# Replacements in an antibody Fv against an Rrf2 family regulator

The target was an Rrf2 family transcriptional regulator from Spirochaetota, possibly just one domain of it.

Target sequence: MKMKLSTRTRYGLRMLIALAKKFNQGPYQISEISRLEEISEKYLGQISIILRNNGIIESTRGSQGGFYLTKDPALLNLKDIVEILEGDISLVSCSDINGECNRTSQCVTKDIWEEVNNAIKSTLSKYTLQDIVDLSNTKDGEMFYI

Starting Fv, numbered sequentially along each chain: VH: DVQLQESGPSLVKPSQTLSLTCSVTGDSDTGGLRSWIRKFPGNRLEYMGYVSFLGYTYYNPSLKSRISITRDTSKNQYYLDLNSVTTEDTATYYCANLQDNYWGQGTLVTVSA VL: DIVLTQSPATLSVTPGNSVSLSCRASQSIRYFLHWYQQKSHESPRLLIKYADELASGIPSRFRGRGRGTRFRLSINSVETEDFGMYFCQQYQKRHYTFGGGTKLEIK

Modelled complex:
């Protein structure tokens, strides 16, 4: 298994960073985000459906309408953002809805992988969207890549 | 299961620096707004500022020239320094995690000659 | 700065009666308002988050409502442990300002 973030997660986070830099300054037009971040408006539109359905952003009307964050980026932790965009972050491949870990030798290592999973989630929980904005501003003149 | 505890002097002379420590204990301490808030005589609350996990800060503009909030992650502590205090800085000082809504018990700091 | 104006400053009530406290914002804060209770010698205790969401462990006699610039905290059938100070705080914009408070006292 390769452990890397999806394009949706990387581009979604870049969209959220752009919105966070404009927090409380009114809606940010999709065409402006597309131009500055070099992500197609179509793909931003797809990402926005996920973010809006999870209550992270809201939109205004129009085919090229704007978006805004629904809460202060200092109150949005990175773990929640990554889980919304990436889905469940799990290293345990033997687990399923039926709880098969109780019946196989795979269960002997389950606790180890759950500990690693929890460490990933705990680490992501330390950072907020505002922290990423502040880090980006510290690196003036650089393109921000995740 | 997270606890915050303020510590520092209860009496500070005018023109000195008020320095307080917030100690954080317990599991499940998440990031967010490691904040300082004060309550004046007469029950007025004032948000002073925060420090992030990475050490980035935000300060109330009315305090910006006098306030410093810093963090020591190895000790799980964060600090308030308020310079050039006057009697108007007499208040109960709270540390708080606003994301998860944990507050310390508060510590009264009196500024008098 | 977003100014929060709480009224009344003091509210006297006989236990068992119901009360309503007001918080008014100087500009729209949508639903980004929290209500806190603070009793003598205690730290603030979160009652209501995001205007109408009851915080964990808070009795259902507390109810919040409002959006935009006008918010209310209701306490049905006030109990003796409810007396103290009540503050609103906005989370729409840094720095997260507080209202001036309402003192709830026994009549």
């Amino acid at each position: 298994m390769k452990m890397k973030l999806s394009t949706r997660t990387r581009y979604g986070l870049r969209m959220l960073i752009a919105l966070a830099k404009k927090f409380n300054q009114g809606p940010y037009q999709i065409s402006e985000i597309s131009r500055l971040e070099e992500i197609s408006e179509k793909y931003l539109g797809q990402i926005s459906i996920i973010l809006r359905n999870n209550g992270i952003i809201e939109s205004t009307r129009g085919s090229q309408g704007g978006f805004y964050l629904t809460k202060d980026p200092a109150l949005l932790n990175l773990k929640d953002i990554v889980e919304i965009l990436e889905g469940d972050i799990s290293l345990v491949s033997c687990s399923d809805i039926n709880g098969e870990c109780n019946r196989t030798s795979q269960c002997v290592t389950k606790d180890i992988w759950e500990e690693v999973n929890n460490a990933i989630k705990s680490t992501l929980s330390k950072y907020t969207l505002q922290d990423i904005v502040d880090l980006s501003n510290t690196k003036d003149g650089e393109m921000f890549y995740i | 299961d997270v606890q915050l505890q303020e510590s520092g002097p209860s009496l500070v002379k005018p023109s000195q620096t008020l320095s307080l420590t917030c100690s954080v204990t317990g599991d499940s301490d998440t990031g967010g707004l490691r904040s300082w808030i004060r309550k004046f005589p007469g029950n007025r609350l004032e948000y002073m500022g925060y420090v992030s996990f990475l050490g980035y800060t935000y300060y109330n503009p009315s305090l910006k020239s006098r306030i410093s909030i810093t963090r020591d992650t190895s000790k799980n502590q964060y600090y308030l320094d308020l310079n050039s205090v006057t009697t108007e800085d007499t208040a109960t000082y709270y540390c708080a995690n606003l994301q998860d809504n944990y507050w310390g018990q508060g510590t009264l700091v009196t500024v008098s000659a | 700065d977003i100014v929060l104006t709480q009224s009344p400053a003091t509210l006297s009530v006989t236990p068992g009666n119901s009360v309503s406290l007001s918080c008014r914002a100087s500009q729209s804060i949508r639903y980004f308002l929290h209500w806190y209770q603070q009793k003598s010698h205690e730290s603030p205790r979160l009652l209501i988050k995001y205007a109408d969401e009851l915080a964990s462990g808070i009795p259902s006699r507390f109810r919040g409502r409002g959006r935009g610039t006008r918010f209310r905290l209701s306490i049905n059938s006030v109990e003796t442990e409810d007396f103290g100070m009540y503050f609103c705080q906005q989370y729409q914009k840094r720095h997260y300002t507080f209202g001036g408070g309402t003192k709830l006292e026994i009549k």

All structures and binding outcomes here came from computer prediction, and none was measured in an assay.

## Heavy Q99->N / light Y50->Q

Heavy Q99 in CDR-H3 grazed the target's L75, N77 and T128, while light Y50 in CDR-L2 brushed target K71. When the pair was modeled, the complex was essentially unaffected, and the starting design remained the baseline. N99 made similarly faint contacts, and Q50 made no lasting ones. Probably neither original side chain had been contributing much.

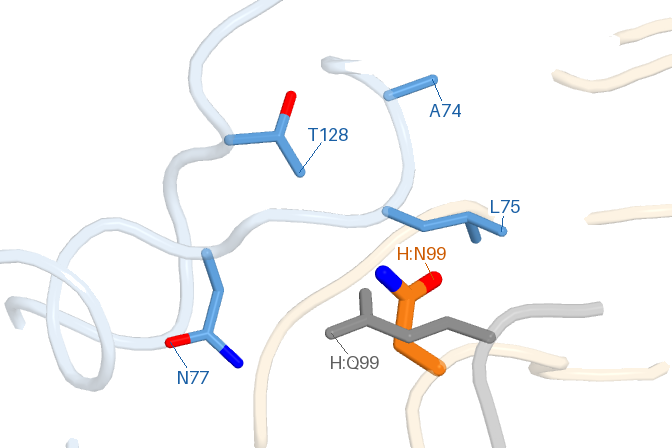
Heavy Q99->N near target A74, L75, N77 and T128, with the old side chain gray, the new one orange and target residues blue. These views use one predicted model apiece and draw its polar contacts as dashes; the text goes by what most predictions agree on, which may be fewer bonds.

## Light R94->W

Light R94 in CDR-L3 formed a salt bridge with target D72 and a hydrogen bond to Q130, lying against both. I'd call this candidate a heavy loser for predicted binding, and it was dropped. No reliable pose emerged. Tryptophan is neutral and rigid, so it likely could not replace arginine's charge or its flexible reach to two polar partners.

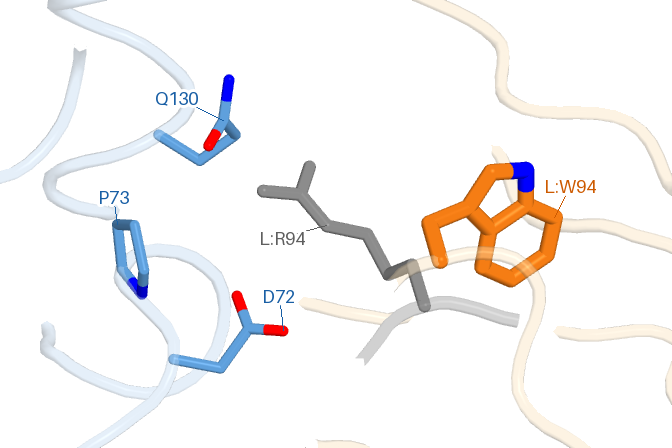
Light R94->W beside target D72, P73 and Q130.

## Heavy G32->E / light F32->T

Heavy G32 in CDR-H1 just reached target K126, and light F32 in CDR-L1 rested on target T70 and K71. With both replacements, predicted binding was far down against the baseline, which stayed. The candidate could not be placed with confidence. Glutamate may have crowded a spot suited to glycine, or threonine may have given up useful packing, but the two effects could not be separated.

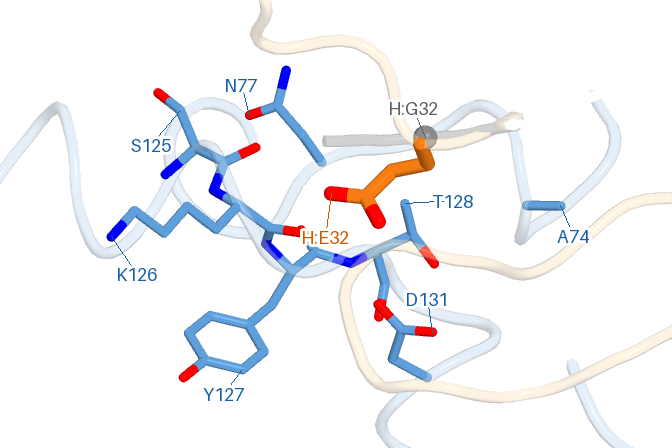
Heavy G32->E laid onto the earlier design's pose, near target S125, K126, Y127, T128 and D131.

## Heavy S52->N / light Q92->M

Heavy S52 in CDR-H2 hydrogen-bonded to target D131, while light Q92 in CDR-L3 skimmed target F23 and N24. The modeled complex was severely destabilized, so neither replacement was kept. There was no trustworthy pose to inspect. I suspect asparagine fitted poorly where the small hydroxyl had met D131, though methionine could also have been responsible.

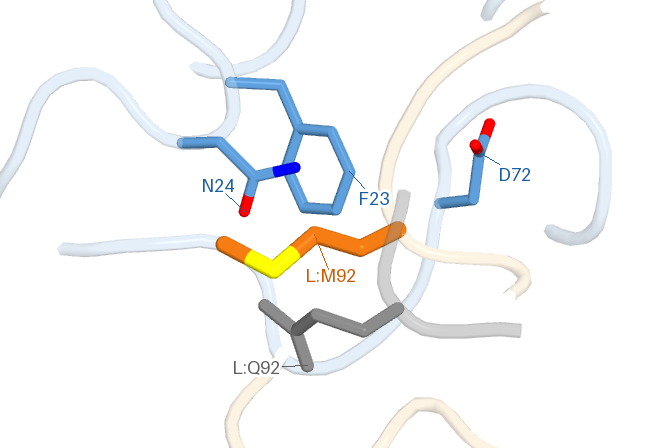
Light Q92->M beside target F23, N24 and D72.

## Light Y91->R

Light Y91 in CDR-L3 lay against target L75. I'd call this replacement neutral for predicted binding, and the baseline kept its tyrosine. Arginine covered L75 too, presumably using its aliphatic stem, which suggested that this contact did not require a ring.

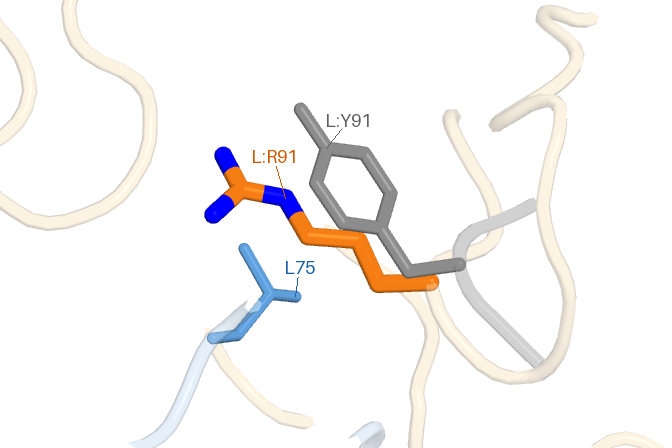
Light Y91->R next to target L75.

## Heavy Y56->F / heavy Q99->I

Heavy Y56 in CDR-H2 sat on the target helix at D134 and L135 and hydrogen-bonded to T138. Heavy Q99 still had only its glancing contacts around L75. With this pair, predicted binding went up, and the candidate became the baseline.

F56 lost the hydrogen bond but lay against all three helix residues, and I99 settled onto L75. Nearby, heavy L54 lost its contact with target D131. Isoleucine against leucine is a natural hydrophobic match, and the tyrosine hydroxyl appeared dispensable, but neither replacement was tried alone, so the gain belonged to the pair.

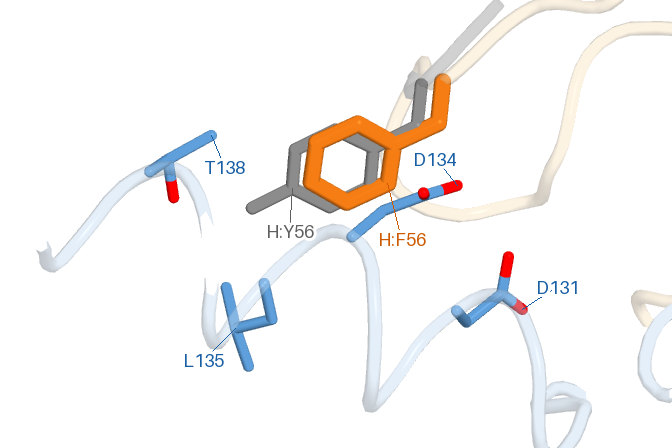
Heavy Y56->F beside target D131, D134, L135 and T138.

## Heavy F53->Y

Heavy F53 in CDR-H2 leaned on target K126 and Y127. When tyrosine was modeled there, the complex was about as stable as before, and the baseline stood. Y53 retained both contacts and added a hydrogen bond to K126. A bond to an exposed lysine competes with water, which may be why it bought so little.

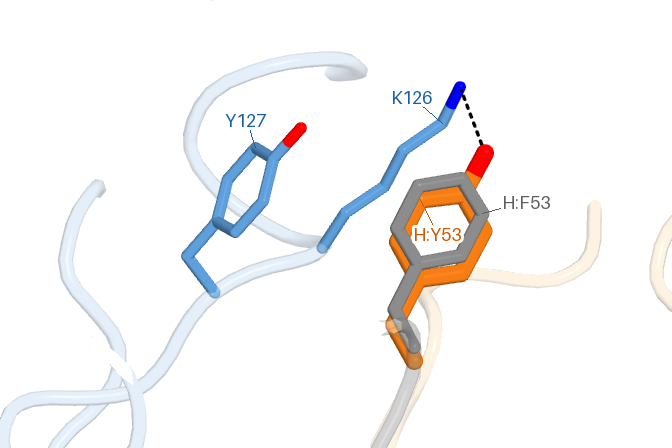
Heavy F53->Y against target K126 and Y127.

## Light K93->N

Light K93 in CDR-L3 made only marginal contact with target N24 and D72. I'd call this one a loser for predicted binding, and it was discarded.

N93 still brushed N24, but its neighbor, light R94, lost its packing and salt bridge with D72. Light R30 also left target T70. New contacts formed, including a salt bridge from light E53 to target K71, yet evidently did not compensate. The lysine may have helped hold the loop in place near the acidic D72.

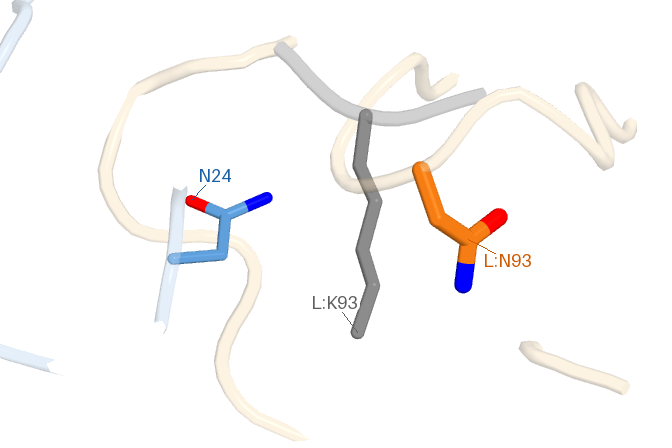
Light K93->N near target N24.

## Heavy F56->V

Heavy F56 covered target D134, L135 and T138. With valine there, predicted binding fell far below the baseline, which was retained. No dependable pose was found. A short, branched side chain probably could not span the stretch of helix that either aromatic ring had covered, so being hydrophobic was not enough.

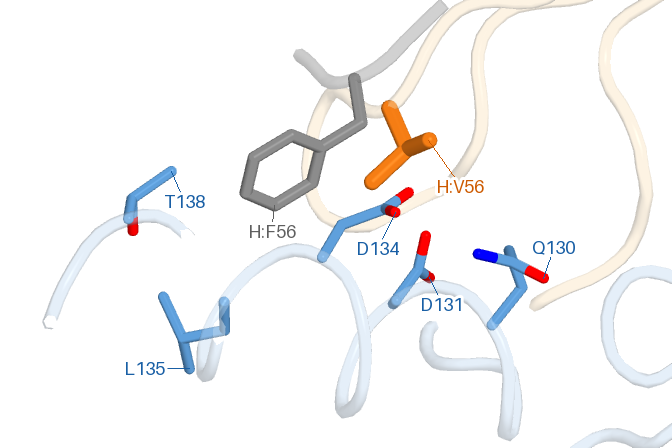
Heavy F56->V laid onto the earlier design's pose, near target Q130, D131, D134, L135 and T138.

## Heavy L33->P

Heavy L33 in CDR-H1 rested against target A74. When proline was modeled, the complex was stabilized, and this candidate took over as the baseline. P33 sat on target T128 instead, and heavy L54 regained its contact with D131. The compact ring may have stiffened the loop or let the heavy chain seat better against the helix.

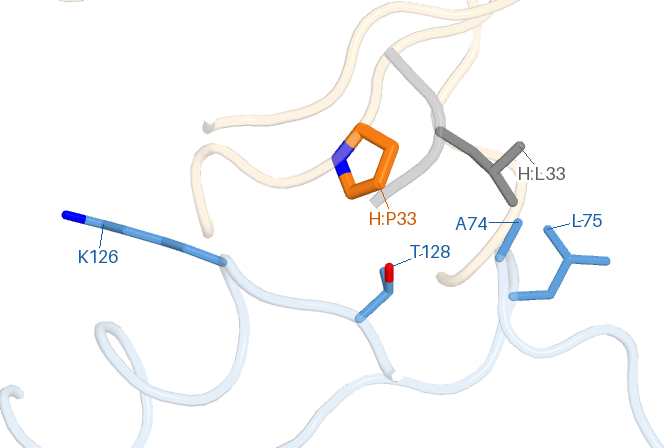
Heavy L33->P among target A74, L75, K126 and T128.

## Heavy S52->K

Heavy S52 still supplied its hydrogen bond to target D131. I'd call lysine here a major loser for predicted binding, so serine stayed. The candidate had no convincing pose, even though a positive charge beside aspartate looks attractive on paper. Together with the earlier asparagine candidate, this suggested a site with room for only a small side chain.

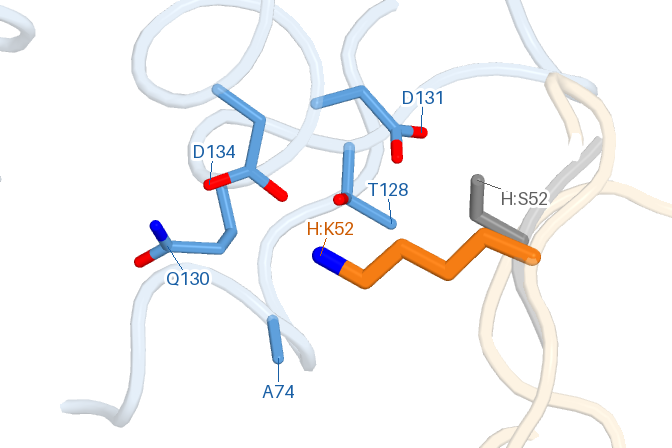
Heavy S52->K near target A74, T128, Q130, D131 and D134.

## Heavy F56->W / light R30->Y

Heavy F56 lay across target D134, L135 and T138. Light R30 in CDR-L1 hydrogen-bonded to target N24 and leaned on Y68. With both replaced, predicted binding was down against the baseline, and the pair was set aside.

W56 covered the same helix residues, but heavy L54 came off D131. Y30 touched Y68 and T70 without bonding to N24, while light Y50 and Q92 gained hydrogen bonds around target T70 to D72. The larger ring or the loss of arginine could have been costly, but the contacts did not settle which.

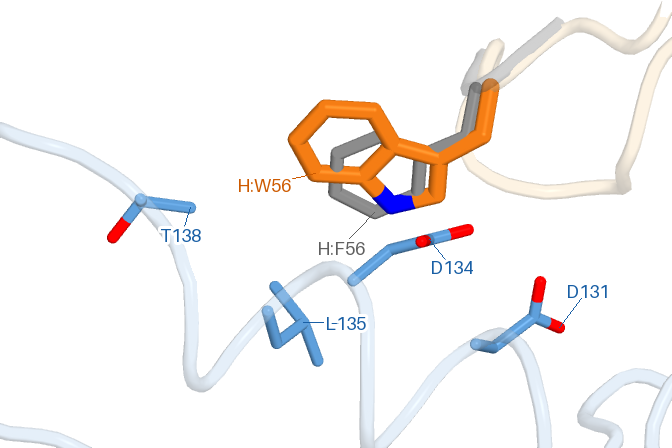
Heavy F56->W beside target D131, D134, L135 and T138.

## Heavy F53->Y / light F32->N

Heavy F53 rested on target K126 and Y127, and light F32 by now touched target F23, T70 and K71. The modeled complex was stabilized, and both replacements went into the baseline.

Y53 kept the same packing. N32 traded the ring's contacts for a hydrogen bond to the backbone of T70, and neighboring light Y31 gained a hydrogen bond to T70 and contact with K71. Since F53->Y alone had been neutral, albeit on an earlier baseline, asparagine was the likelier contributor. Its small amide plausibly suited the exposed backbone of this loop.

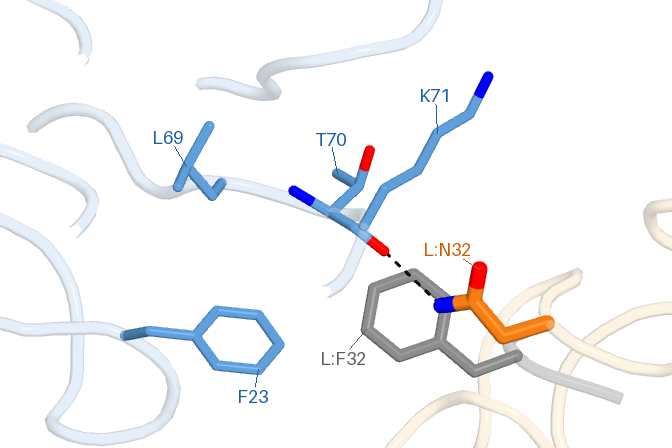
Light F32->N near target F23, L69, T70 and K71.

## Light Y50->R

Light Y50 now lay against target K71. I'd call arginine neutral for predicted binding, and tyrosine was retained. R50 only grazed T70, light R30 lost its contact with T70, and light Y31 lost hydrogen bonds to T70 and the G55 backbone. The contacts did not explain why these losses cost so little, although glutamine had also been tolerated here.

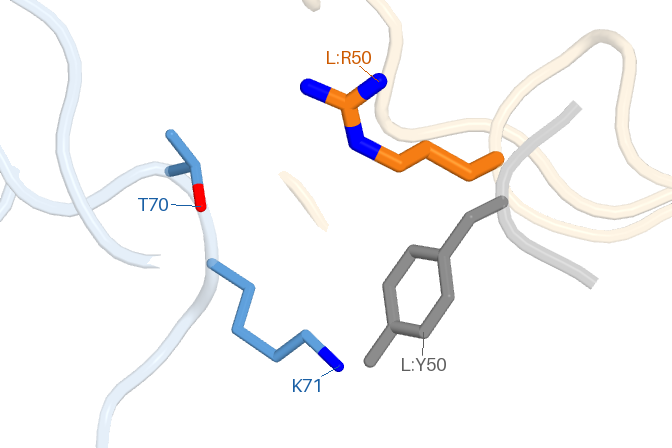
Light Y50->R near target T70 and K71.

## The resulting design

The best design carried heavy L33->P / F53->Y / Y56->F / Q99->I and light F32->N. It was predicted to bind far better than the start, with a confidently modeled interface.

Final Fv: VH: DVQLQESGPSLVKPSQTLSLTCSVTGDSDTGGPRSWIRKFPGNRLEYMGYVSYLGFTYYNPSLKSRISITRDTSKNQYYLDLNSVTTEDTATYYCANLIDNYWGQGTLVTVSA VL: DIVLTQSPATLSVTPGNSVSLSCRASQSIRYNLHWYQQKSHESPRLLIKYADELASGIPSRFRGRGRGTRFRLSINSVETEDFGMYFCQQYQKRHYTFGGGTKLEIK

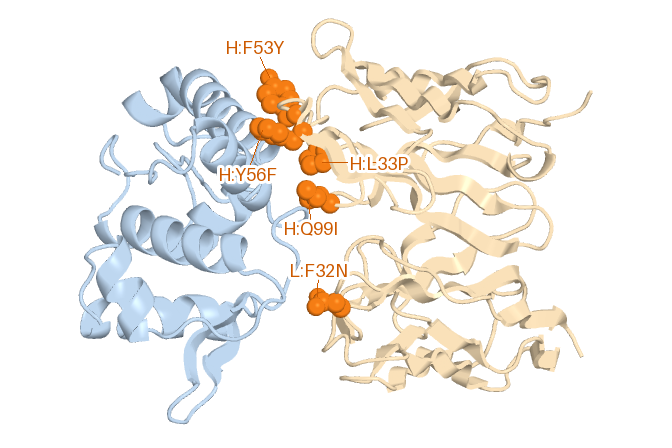
The whole final complex, with the target pale blue, the binder pale orange and side chains that differ from the start as orange spheres.

## What the predictions favored

Along the target's K126 to T138 surface, the predictions favored a small hydroxyl at heavy 52 for D131, an aromatic ring at heavy 56 over D134 and L135, and proline at heavy 33 against T128. Either phenylalanine or tyrosine served at heavy 53, with heavy L54 packing alongside.

At the target's T70 to L75 loop, they favored light R94 for D72 and Q130, with K93 beside it and Y96 also bonding to D72. Isoleucine at heavy 99 against L75 and asparagine at light 32 against the T70 backbone each arrived in an improving pair. Light 50 and 91 tolerated the alternatives tried.

The clearest things to avoid were a long side chain at heavy 52, a short one at heavy 56, and losing the positive residues at light 93 or 94. Extra hydrogen bonds or salt bridges did not by themselves mean better predicted binding.